User: Which surface of this bacterial acetyltransferase does the nanobody cover?

Target: MVISIRRSRHEEGEELVAIWCRSVDATHDFLSAEYRAELEELVRSFLPEAPLWVAVNERDRPVGFMLLSGQHMDALFIDPDVRGCGVGRMLVKHALSMAPELTTNVNEQNEQAVGFYKKVGFKVTGRSEVDDLGKPYPLLNLAYVGDNADICTRRNSS

Starting nanobody: AVQLQASGGGFVQPGGSLRLSCAASGFTFKRNLMGWFRQAPGKEREFVSAISPKGRLTYYADSVKGRFTISRDNSKNTVYLQMNSLRAEDTATYYCAAILQFGPEQSRVKYWGQGTQVTVSS

Modelled complex:
Amino acid sequence: MVISIRRSRHEEGEELVAIWCRSVDATHDFLSAEYRAELEELVRSFLPEAPLWVAVNERDRPVGFMLLSGQHMDALFIDPDVRGCGVGRMLVKHALSMAPELTTNVNEQNEQAVGFYKKVGFKVTGRSEVDDLGKPYPLLNLAYVGDNADICTRRNSS
Amino acid sequence: AVQLQASGGGFVQPGGSLRLSCAASGFTFKRNLMGWFRQAPGKEREFVSAISPKGRLTYYADSVKGRFTISRDNSKNTVYLQMNSLRAEDTATYYCAAILQFGPEQSRVKYWGQGTQVTVSS
């Protein structure tokens, strides 16, 4: 599968919301049904207008997206059907080409996402005990620090 | 042009009450998570409260739970903060905001309002 990265199109709003829904449903089953529905409505209201970077397959169909604002990546969502194909790493690499001092946030309890960011070259720079809405879900603040994205596997003796 | 105009601040004694209002225009108010933040002199801006687009879910910082009540009127494009049992530590500039929430760990203020000053002093 060949992946390329381009700007989103306004008409792709519904398709990008579908990726968001599948991604969140695969990774955030702890959300209440009511909150989950309200988040979808929020995302649906702005994704068609958002200046997203989109990963597309050979048929020009979206399989993931990210939102970059200055040096901060506000969002990164990957269709779960293409997990393990390197789409997340490609989107981060694209963001780094424009924002070399890249930052993002991740829930501390999402160990797989924390592991992903560390493998691609991020380090923890801060922590909040509550999220931005005051909920008791600690956040890690992350900053890209490496020219070497394989920090976890690098060893002096090997 | 997006506008968020906060009002209702003022000077009040400890134990008193104030009601803040924030009128919104230039975006689809009823589809947005709305919130209040505050910033005291010499401190970072901190979260106070938020309310979901339909008003069914409310969120509060621990420091204000039981004393503050957020509400909204989608027919008037307005969000409110009822502040009761005010304390000196509630003294701050209060800002309303439209919030983007991508998931539990990914949020960002999309639009900030102008601040309104609340001063609680004996």
């Amino acid at each position: 599968m060949v992946i390329s990265i381009r700007r989103s199109r306004h008409e792709e709003g519904e398709e990008l919301v579908a990726i968001w829904c599948r991604s969140v449903d695969a990774t955030h089953d702890f959300l209440s049904a009511e909150y989950r529905a309200e988040l979808e409505e929020l995302v649906r209201s702005f994704l068609p207008e958002a200046p997203l970077w989109v990963a597309v397959n050979e048929r020009d169909r979206p399989v993931g997206f990210m939102l970059l604002s200055g040096q901060h990546m506000d969002a990164l969502f990957i269709d779960p059907d293409v997990r393990g194909c390197g789409v997340g790493r490609m989107l981060v690499k694209h963001a780094l080409s424009m924002a070399p001092e890249l930052t993002t946030n991740v829930n501390e309890q999402n160990e797989q996402a924390v592991g992903f960011y560390k493998k691609v070259g991020f380090k923890v720079t801060g922590r909040s005990e509550v999220d931005d809405l005051g909920k008791p879900y600690p956040l890690l603040n992350l900053a890209y620090v490496g020219d070497n994205a394989d920090i976890c596997t690098r060893r002096n003796s090997s | 042009a997006v506008q968020l105009q906060a009002s209702g601040g003022g000077f009040v004694q400890p134990g008193g009450s104030l009601r803040l209002s924030c009128a919104a225009s230039g975006f689809t108010f009823k589809r947005n998570l709305m919130g209040w933040f505050r910033q005291a002199p010499g401190k970072e801006r901190e979260f106070v409260s938020a309310i979901s687009p339909k008003g069914r879910l409310t969120y509060y910082a621990d420091s204000v739970k039981g004393r503050f009540t957020i509400s909204r009127d989608n027919s008037k494009n307005t969000v409110y903060l009822q502040m009761n049992s005010l304390r000196a530590e509630d003294t701050a500039t209060y800002y309303c905001a439209a919030i983007l929430q991508f998931g539990p760990e990914q949020s960002r203020v999309k639009y900030w309002g102008q601040g309104t000053q609340v001063t609680v002093s004996s």

Advisor: It covers a patch of helices, strands and loops that mixes hydrophobic side chains with polar, often acidic ones. Every structure and outcome here is a prediction, with no binding measurement behind it. Numbering runs sequentially along each chain and follows no antibody scheme.

User: What happens with the binder's Ile99 to Pro, in CDR3?

Advisor: It is predicted to be very harmful. Ile99 only grazes the target's Leu133, yet the variant has no reliable placement. Proline restricts the backbone and may distort the base of the loop.

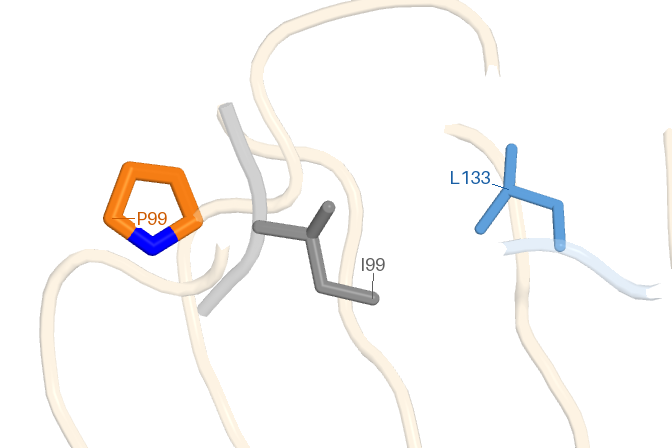
Ile99 to Pro overlaid on the baseline pose near target Leu133, with the old side chain gray, the new one orange and the target's residues blue. In every panel, a dashed line is a polar contact in that particular model; some don't hold up in repeat predictions, and the text doesn't count them.

User: And Phe102 to Leu, further along CDR3?

Advisor: This change is predicted to be neutral, so Phe stays. Both residues hydrogen-bond through their backbone to the target's Trp20 and rest against its Phe46, Leu67 and Ala75. A smaller hydrophobic side chain apparently serves about as well.

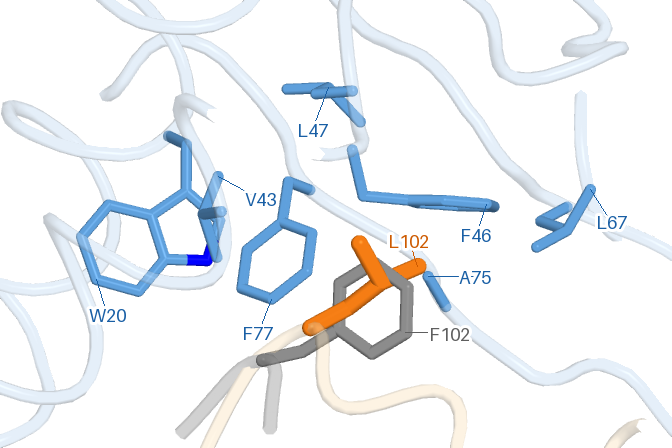
Phe102 to Leu among target Trp20, Phe46, Leu67 and Ala75.

User: What about Asn32 to Tyr in CDR1, with Gln101 to Tyr, Gly103 to Asp and Pro104 to Asn in CDR3?

Advisor: Together they are predicted to be strongly deleterious, leaving the binding mode uncertain. In the baseline, Gln101 lies against target Leu39 and Leu133, Gly103 skims Leu39, and Pro104 meets His28 and Leu31, while Asn32 has no lasting partner. Added bulk and polarity may fit poorly among these leucines, but no single change can be blamed.

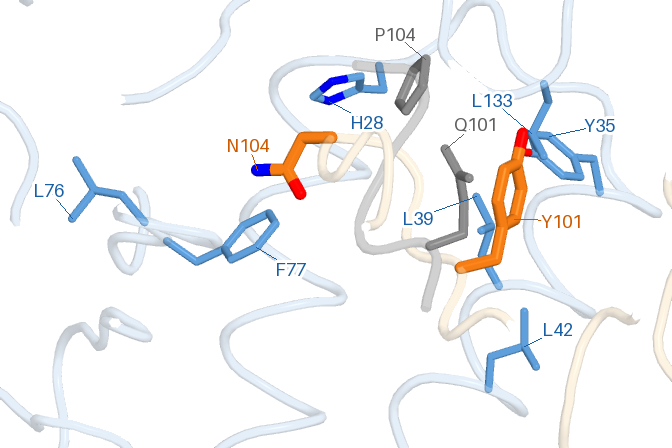
Pro104 to Asn and Gln101 to Tyr overlaid on the baseline pose, near target His28, Leu39 and Leu133.

User: How does Leu57 to Lys in CDR2 fare?

Advisor: It is predicted to be harmless but brings no gain, and is not kept. Leu57 leans on the target's Glu38, whereas Lys only brushes Glu38 and Glu41, forming no salt bridge despite its opposite charge. Elsewhere, binder Arg108 gains a hydrogen bond to target His72.

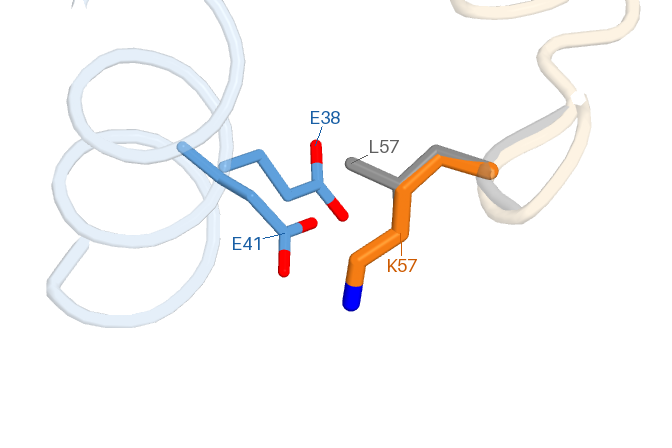
Leu57 to Lys beside target Glu38 and Glu41, with the old binder overlaid on the new pose.

User: Suppose Leu33 to Met, Arg56 to Tyr, Phe102 to Gly and Glu105 to Met are combined, across all three CDRs?

Advisor: That variant is predicted to be severely harmful, with no dependable pose. Leu33 normally touches target Leu133, and Arg56 has no stable contact. Gly removes the ring that fills the hydrophobic patch around target Phe46, and Met replaces a Glu that hydrogen-bonds to target His28 and lies along Val106 and Asn107. Either loss could matter, though neither is isolated.

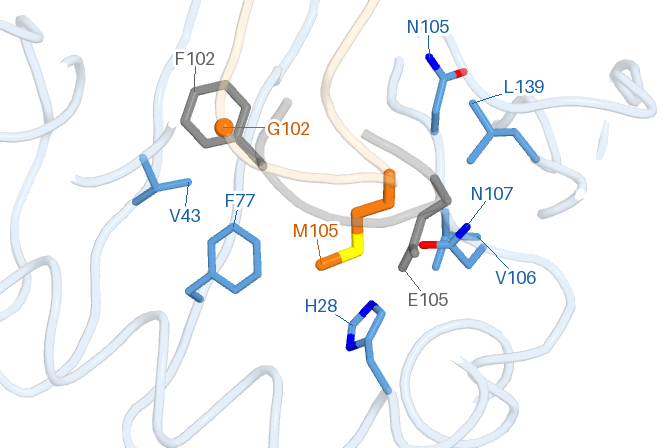
Glu105 to Met and Phe102 to Gly, with target His28, Val43, Phe77 and Asn107.

User: What does Gln101 to Val do?

Advisor: It is predicted to be highly beneficial, and this variant becomes the baseline. Gln contacts the target's Leu39 and Leu133, while Val contacts Leu42 and Leu133. A compact nonpolar side chain probably suits these leucines better than an amide, which needs hydrogen-bond partners when buried.

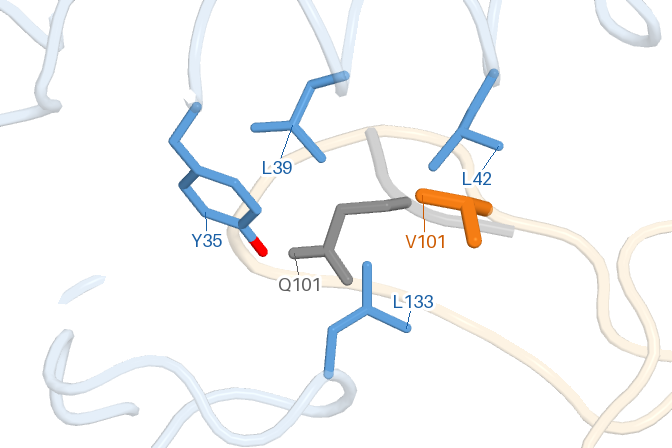
Gln101 to Val among target Tyr35, Leu39, Leu42 and Leu133.

User: With Val101 in place, what about Gln106 to Lys in CDR3?

Advisor: The effect is predicted to be neutral, and Gln remains. Gln106 now hydrogen-bonds to the target's His72 and Asn105 and sits against Asp74. Lys touches His72 and Asp74 without those bonds. Other contacts shift too: binder Tyr59 loses its hydrogen bond to target Glu38, while binder Leu33 and Pro53 settle onto target Leu133 and Leu42, respectively. Gains and losses may cancel.

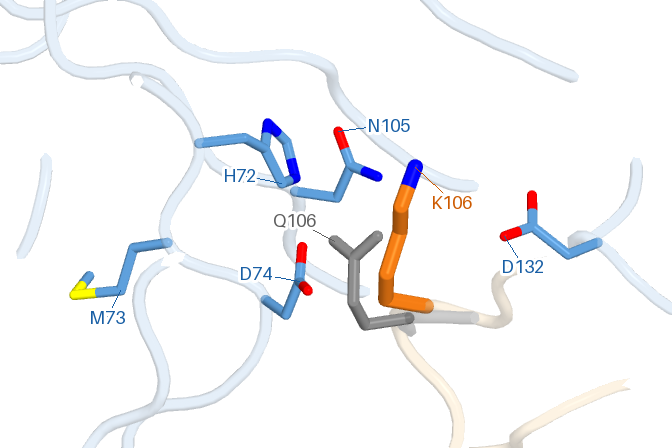
Gln106 to Lys near target His72, Asp74 and Asn105.

User: And Arg31 to Pro, Asn32 to Arg and Leu33 to His in CDR1, plus Pro104 to Arg?

Advisor: This set is predicted to be highly deleterious, and no convincing complex emerges. The three original CDR1 residues touch the target lightly at most, whereas Pro104 nestles against its His28, Leu31 and Leu39. A long, charged Arg may not fit there, although a reshaped CDR1 could also contribute.

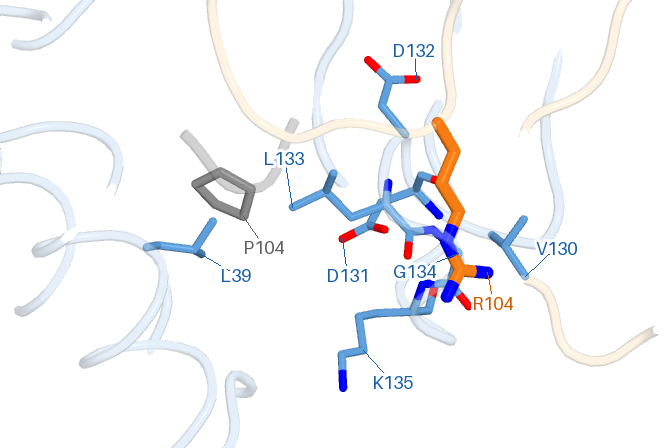
Pro104 to Arg overlaid on the baseline pose, with target Leu39, Asp132 and Leu133.

User: What comes of Leu33 to Asp, Tyr59 to Phe, Pro104 to Gly and Arg108 to Asp?

Advisor: They are predicted to be very harmful as a group, and the binder cannot be placed with confidence. In CDR2, Phe lacks the hydroxyl that likely links Tyr59 to target Glu38. Gly gives up proline's ring and rigidity, and Asp108 replaces a salt bridge to target Asp74 with possible repulsion. Asp33 adds charge near target Leu42 and Leu133. Their shares cannot be separated.

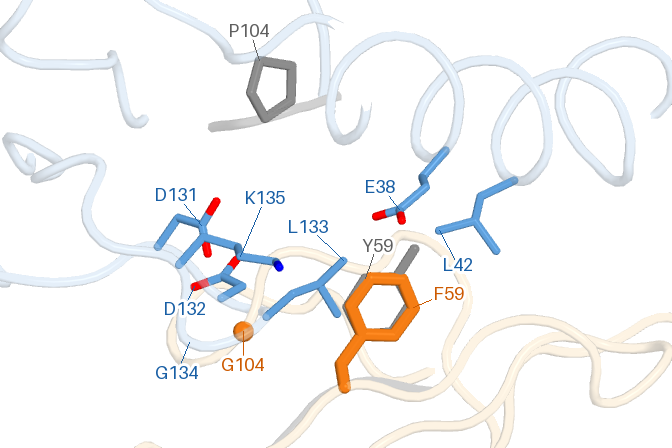
Tyr59 to Phe and Pro104 to Gly overlaid on the baseline pose, with target Glu38, Leu42, Leu133 and Lys135.

User: How about Arg108 to His alone, in CDR3?

Advisor: It is predicted to be harmful, so Arg stays. Both residues hydrogen-bond to the target's Ser69, but His trades the salt bridge with Asp74 for a hydrogen bond and packing. This suggests that the aspartate prefers a fully charged partner. Binder Tyr59 also loses touch with target Tyr35.

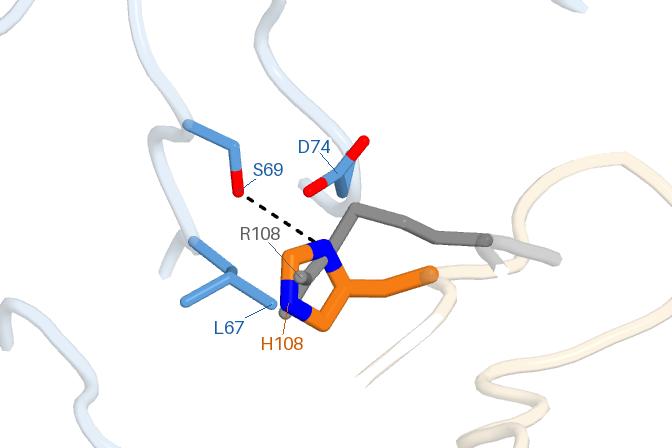
Arg108 to His beside target Leu67, Ser69 and Asp74.

User: And Pro104 to Phe?

Advisor: By itself, this change is predicted to be severely deleterious. Pro fits against target His28, Leu31 and Leu39, while the Phe variant has no trustworthy pose. Hydrophobicity seems insufficient here: the position probably needs proline's compact ring, its backbone constraint, or both.

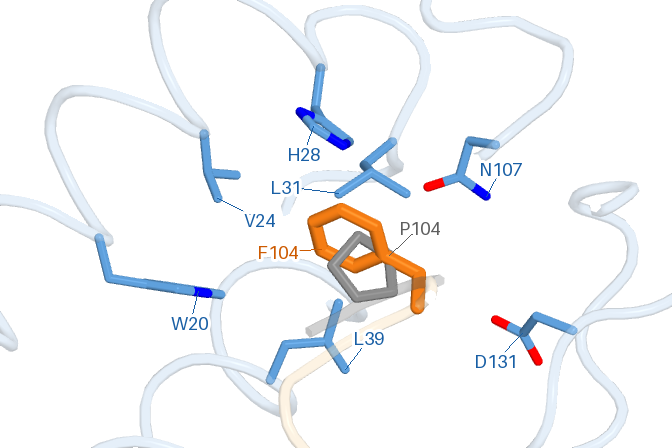
Pro104 to Phe among target Trp20, His28, Leu31 and Leu39.

User: What of Arg31 to Thr, Leu100 to Ile, Phe102 to Leu and Gln106 to Thr?

Advisor: The combination is predicted to be deleterious and is dropped. Thr31 rests on target Glu49, which Arg only skims. Ile100 keeps the CDR3 contact with target Phe46, and Leu102 holds the same hydrophobic patch as Phe. Thr106, however, loses the hydrogen bonds to target His72 and Asn105, a plausible but unproven cause.

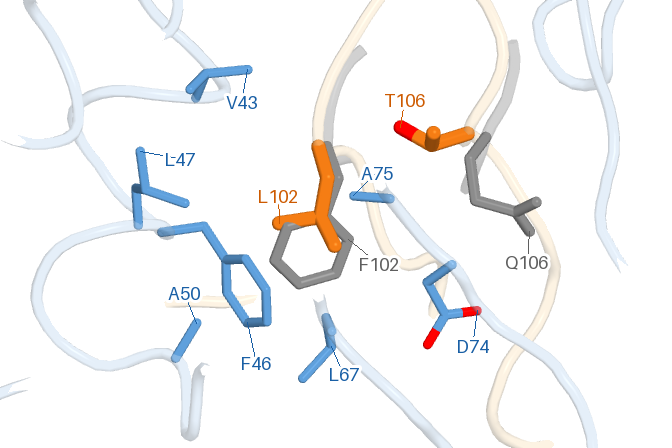
Phe102 to Leu and Gln106 to Thr, with target Phe46, Leu67, Asp74 and Ala75.

User: What does Leu57 to Tyr give?

Advisor: This change is predicted to be helpful and joins the baseline. Tyr lies against target Glu38 just as Leu does, and binder Val101 loses its contact with target Leu133, so the contacts do not explain the gain.

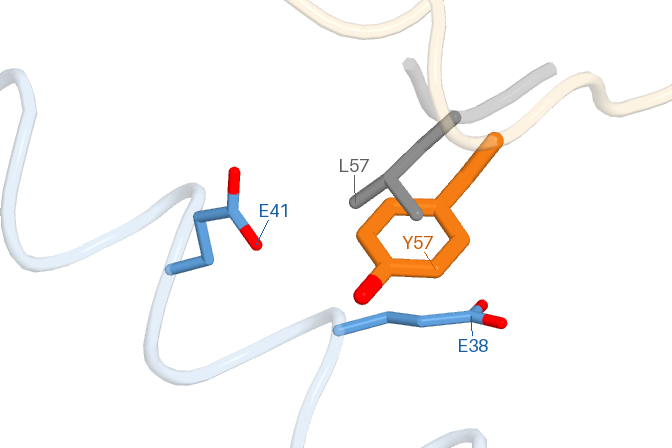
Leu57 to Tyr beside target Glu38 and Glu41.

User: And Ser52 to Asp and Pro53 to Asn in CDR2, with Leu100 to Ile and Gln106 to Asn?

Advisor: Jointly they are predicted to be beneficial, and all four are carried forward. Asp52 grazes target Leu42 as Ser does, while Asn53 loses proline's light touch there. Ile100 stays on target Phe46, and Asn106, a shorter amide, preserves the hydrogen bonds to target His72 and Asn105. Binder Tyr57 now also reaches target Glu41. The fit may be subtly better, but no one change earns the credit.

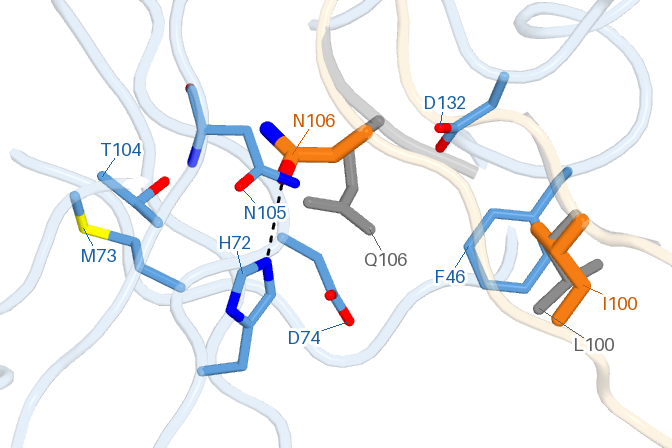
Gln106 to Asn and Leu100 to Ile, with target Phe46, His72, Asp74 and Asn105.

User: What about Arg56 to Thr, Phe102 to Leu, Glu105 to Gly and Asn106 to Thr?

Advisor: This variant is predicted to be strongly harmful. Thr56 loses the salt bridge that Arg now makes with target Glu41. Gly105 bonds through its backbone to target Asn107 but gives up His28, and Thr106 touches target Ala75 and Phe77 instead of bonding to His72 and Asn105. Since Leu102 keeps its contacts and is neutral alone in the starting design, the polar losses are the likelier cause.

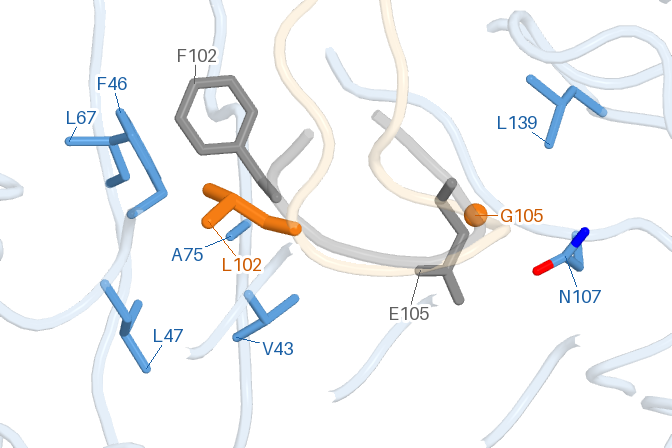
Phe102 to Leu and Glu105 to Gly, with target Phe46, Leu67, Ala75 and Asn107.

User: Which design is best overall?

Advisor: The current baseline, which is predicted to be far better than the start. It carries Ser52 to Asp, Pro53 to Asn, Leu57 to Tyr, Leu100 to Ile, Gln101 to Val and Gln106 to Asn.

Final nanobody: AVQLQASGGGFVQPGGSLRLSCAASGFTFKRNLMGWFRQAPGKEREFVSAIDNKGRYTYYADSVKGRFTISRDNSKNTVYLQMNSLRAEDTATYYCAAIIVFGPENSRVKYWGQGTQVTVSS

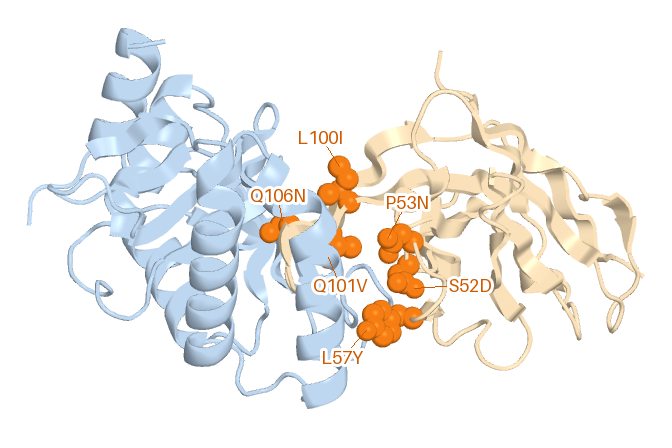
The final complex, with the target pale blue, the binder pale orange and the changed side chains as orange spheres.

User: So what does this target want from a binder?

Advisor: The predictions favor an interface carried by CDR3, starting with a hydrophobic stretch: Ile or Leu at 100 against target Phe46, Val at 101 against target Leu42, Phe or Leu at 102 by target Phe46 and Leu67, and Pro at 104 by target His28, Leu31 and Leu39.

A polar stretch follows: Glu105 for target His28, an amide at 106 for target His72 and Asn105 (Lys is tolerated), Ser107 for target Asp132, and Arg108 for target Asp74. In CDR2, Arg56, Tyr57 and Tyr59 cover the target helix bearing Glu38 and Glu41.

The predictions disfavor Pro at 99, Phe at 104 and His at 108. Other replacements of Pro104, Gly at 102, loss of Glu105, Thr at 106 and Asp at 108 also look risky, although that evidence comes only from combined changes.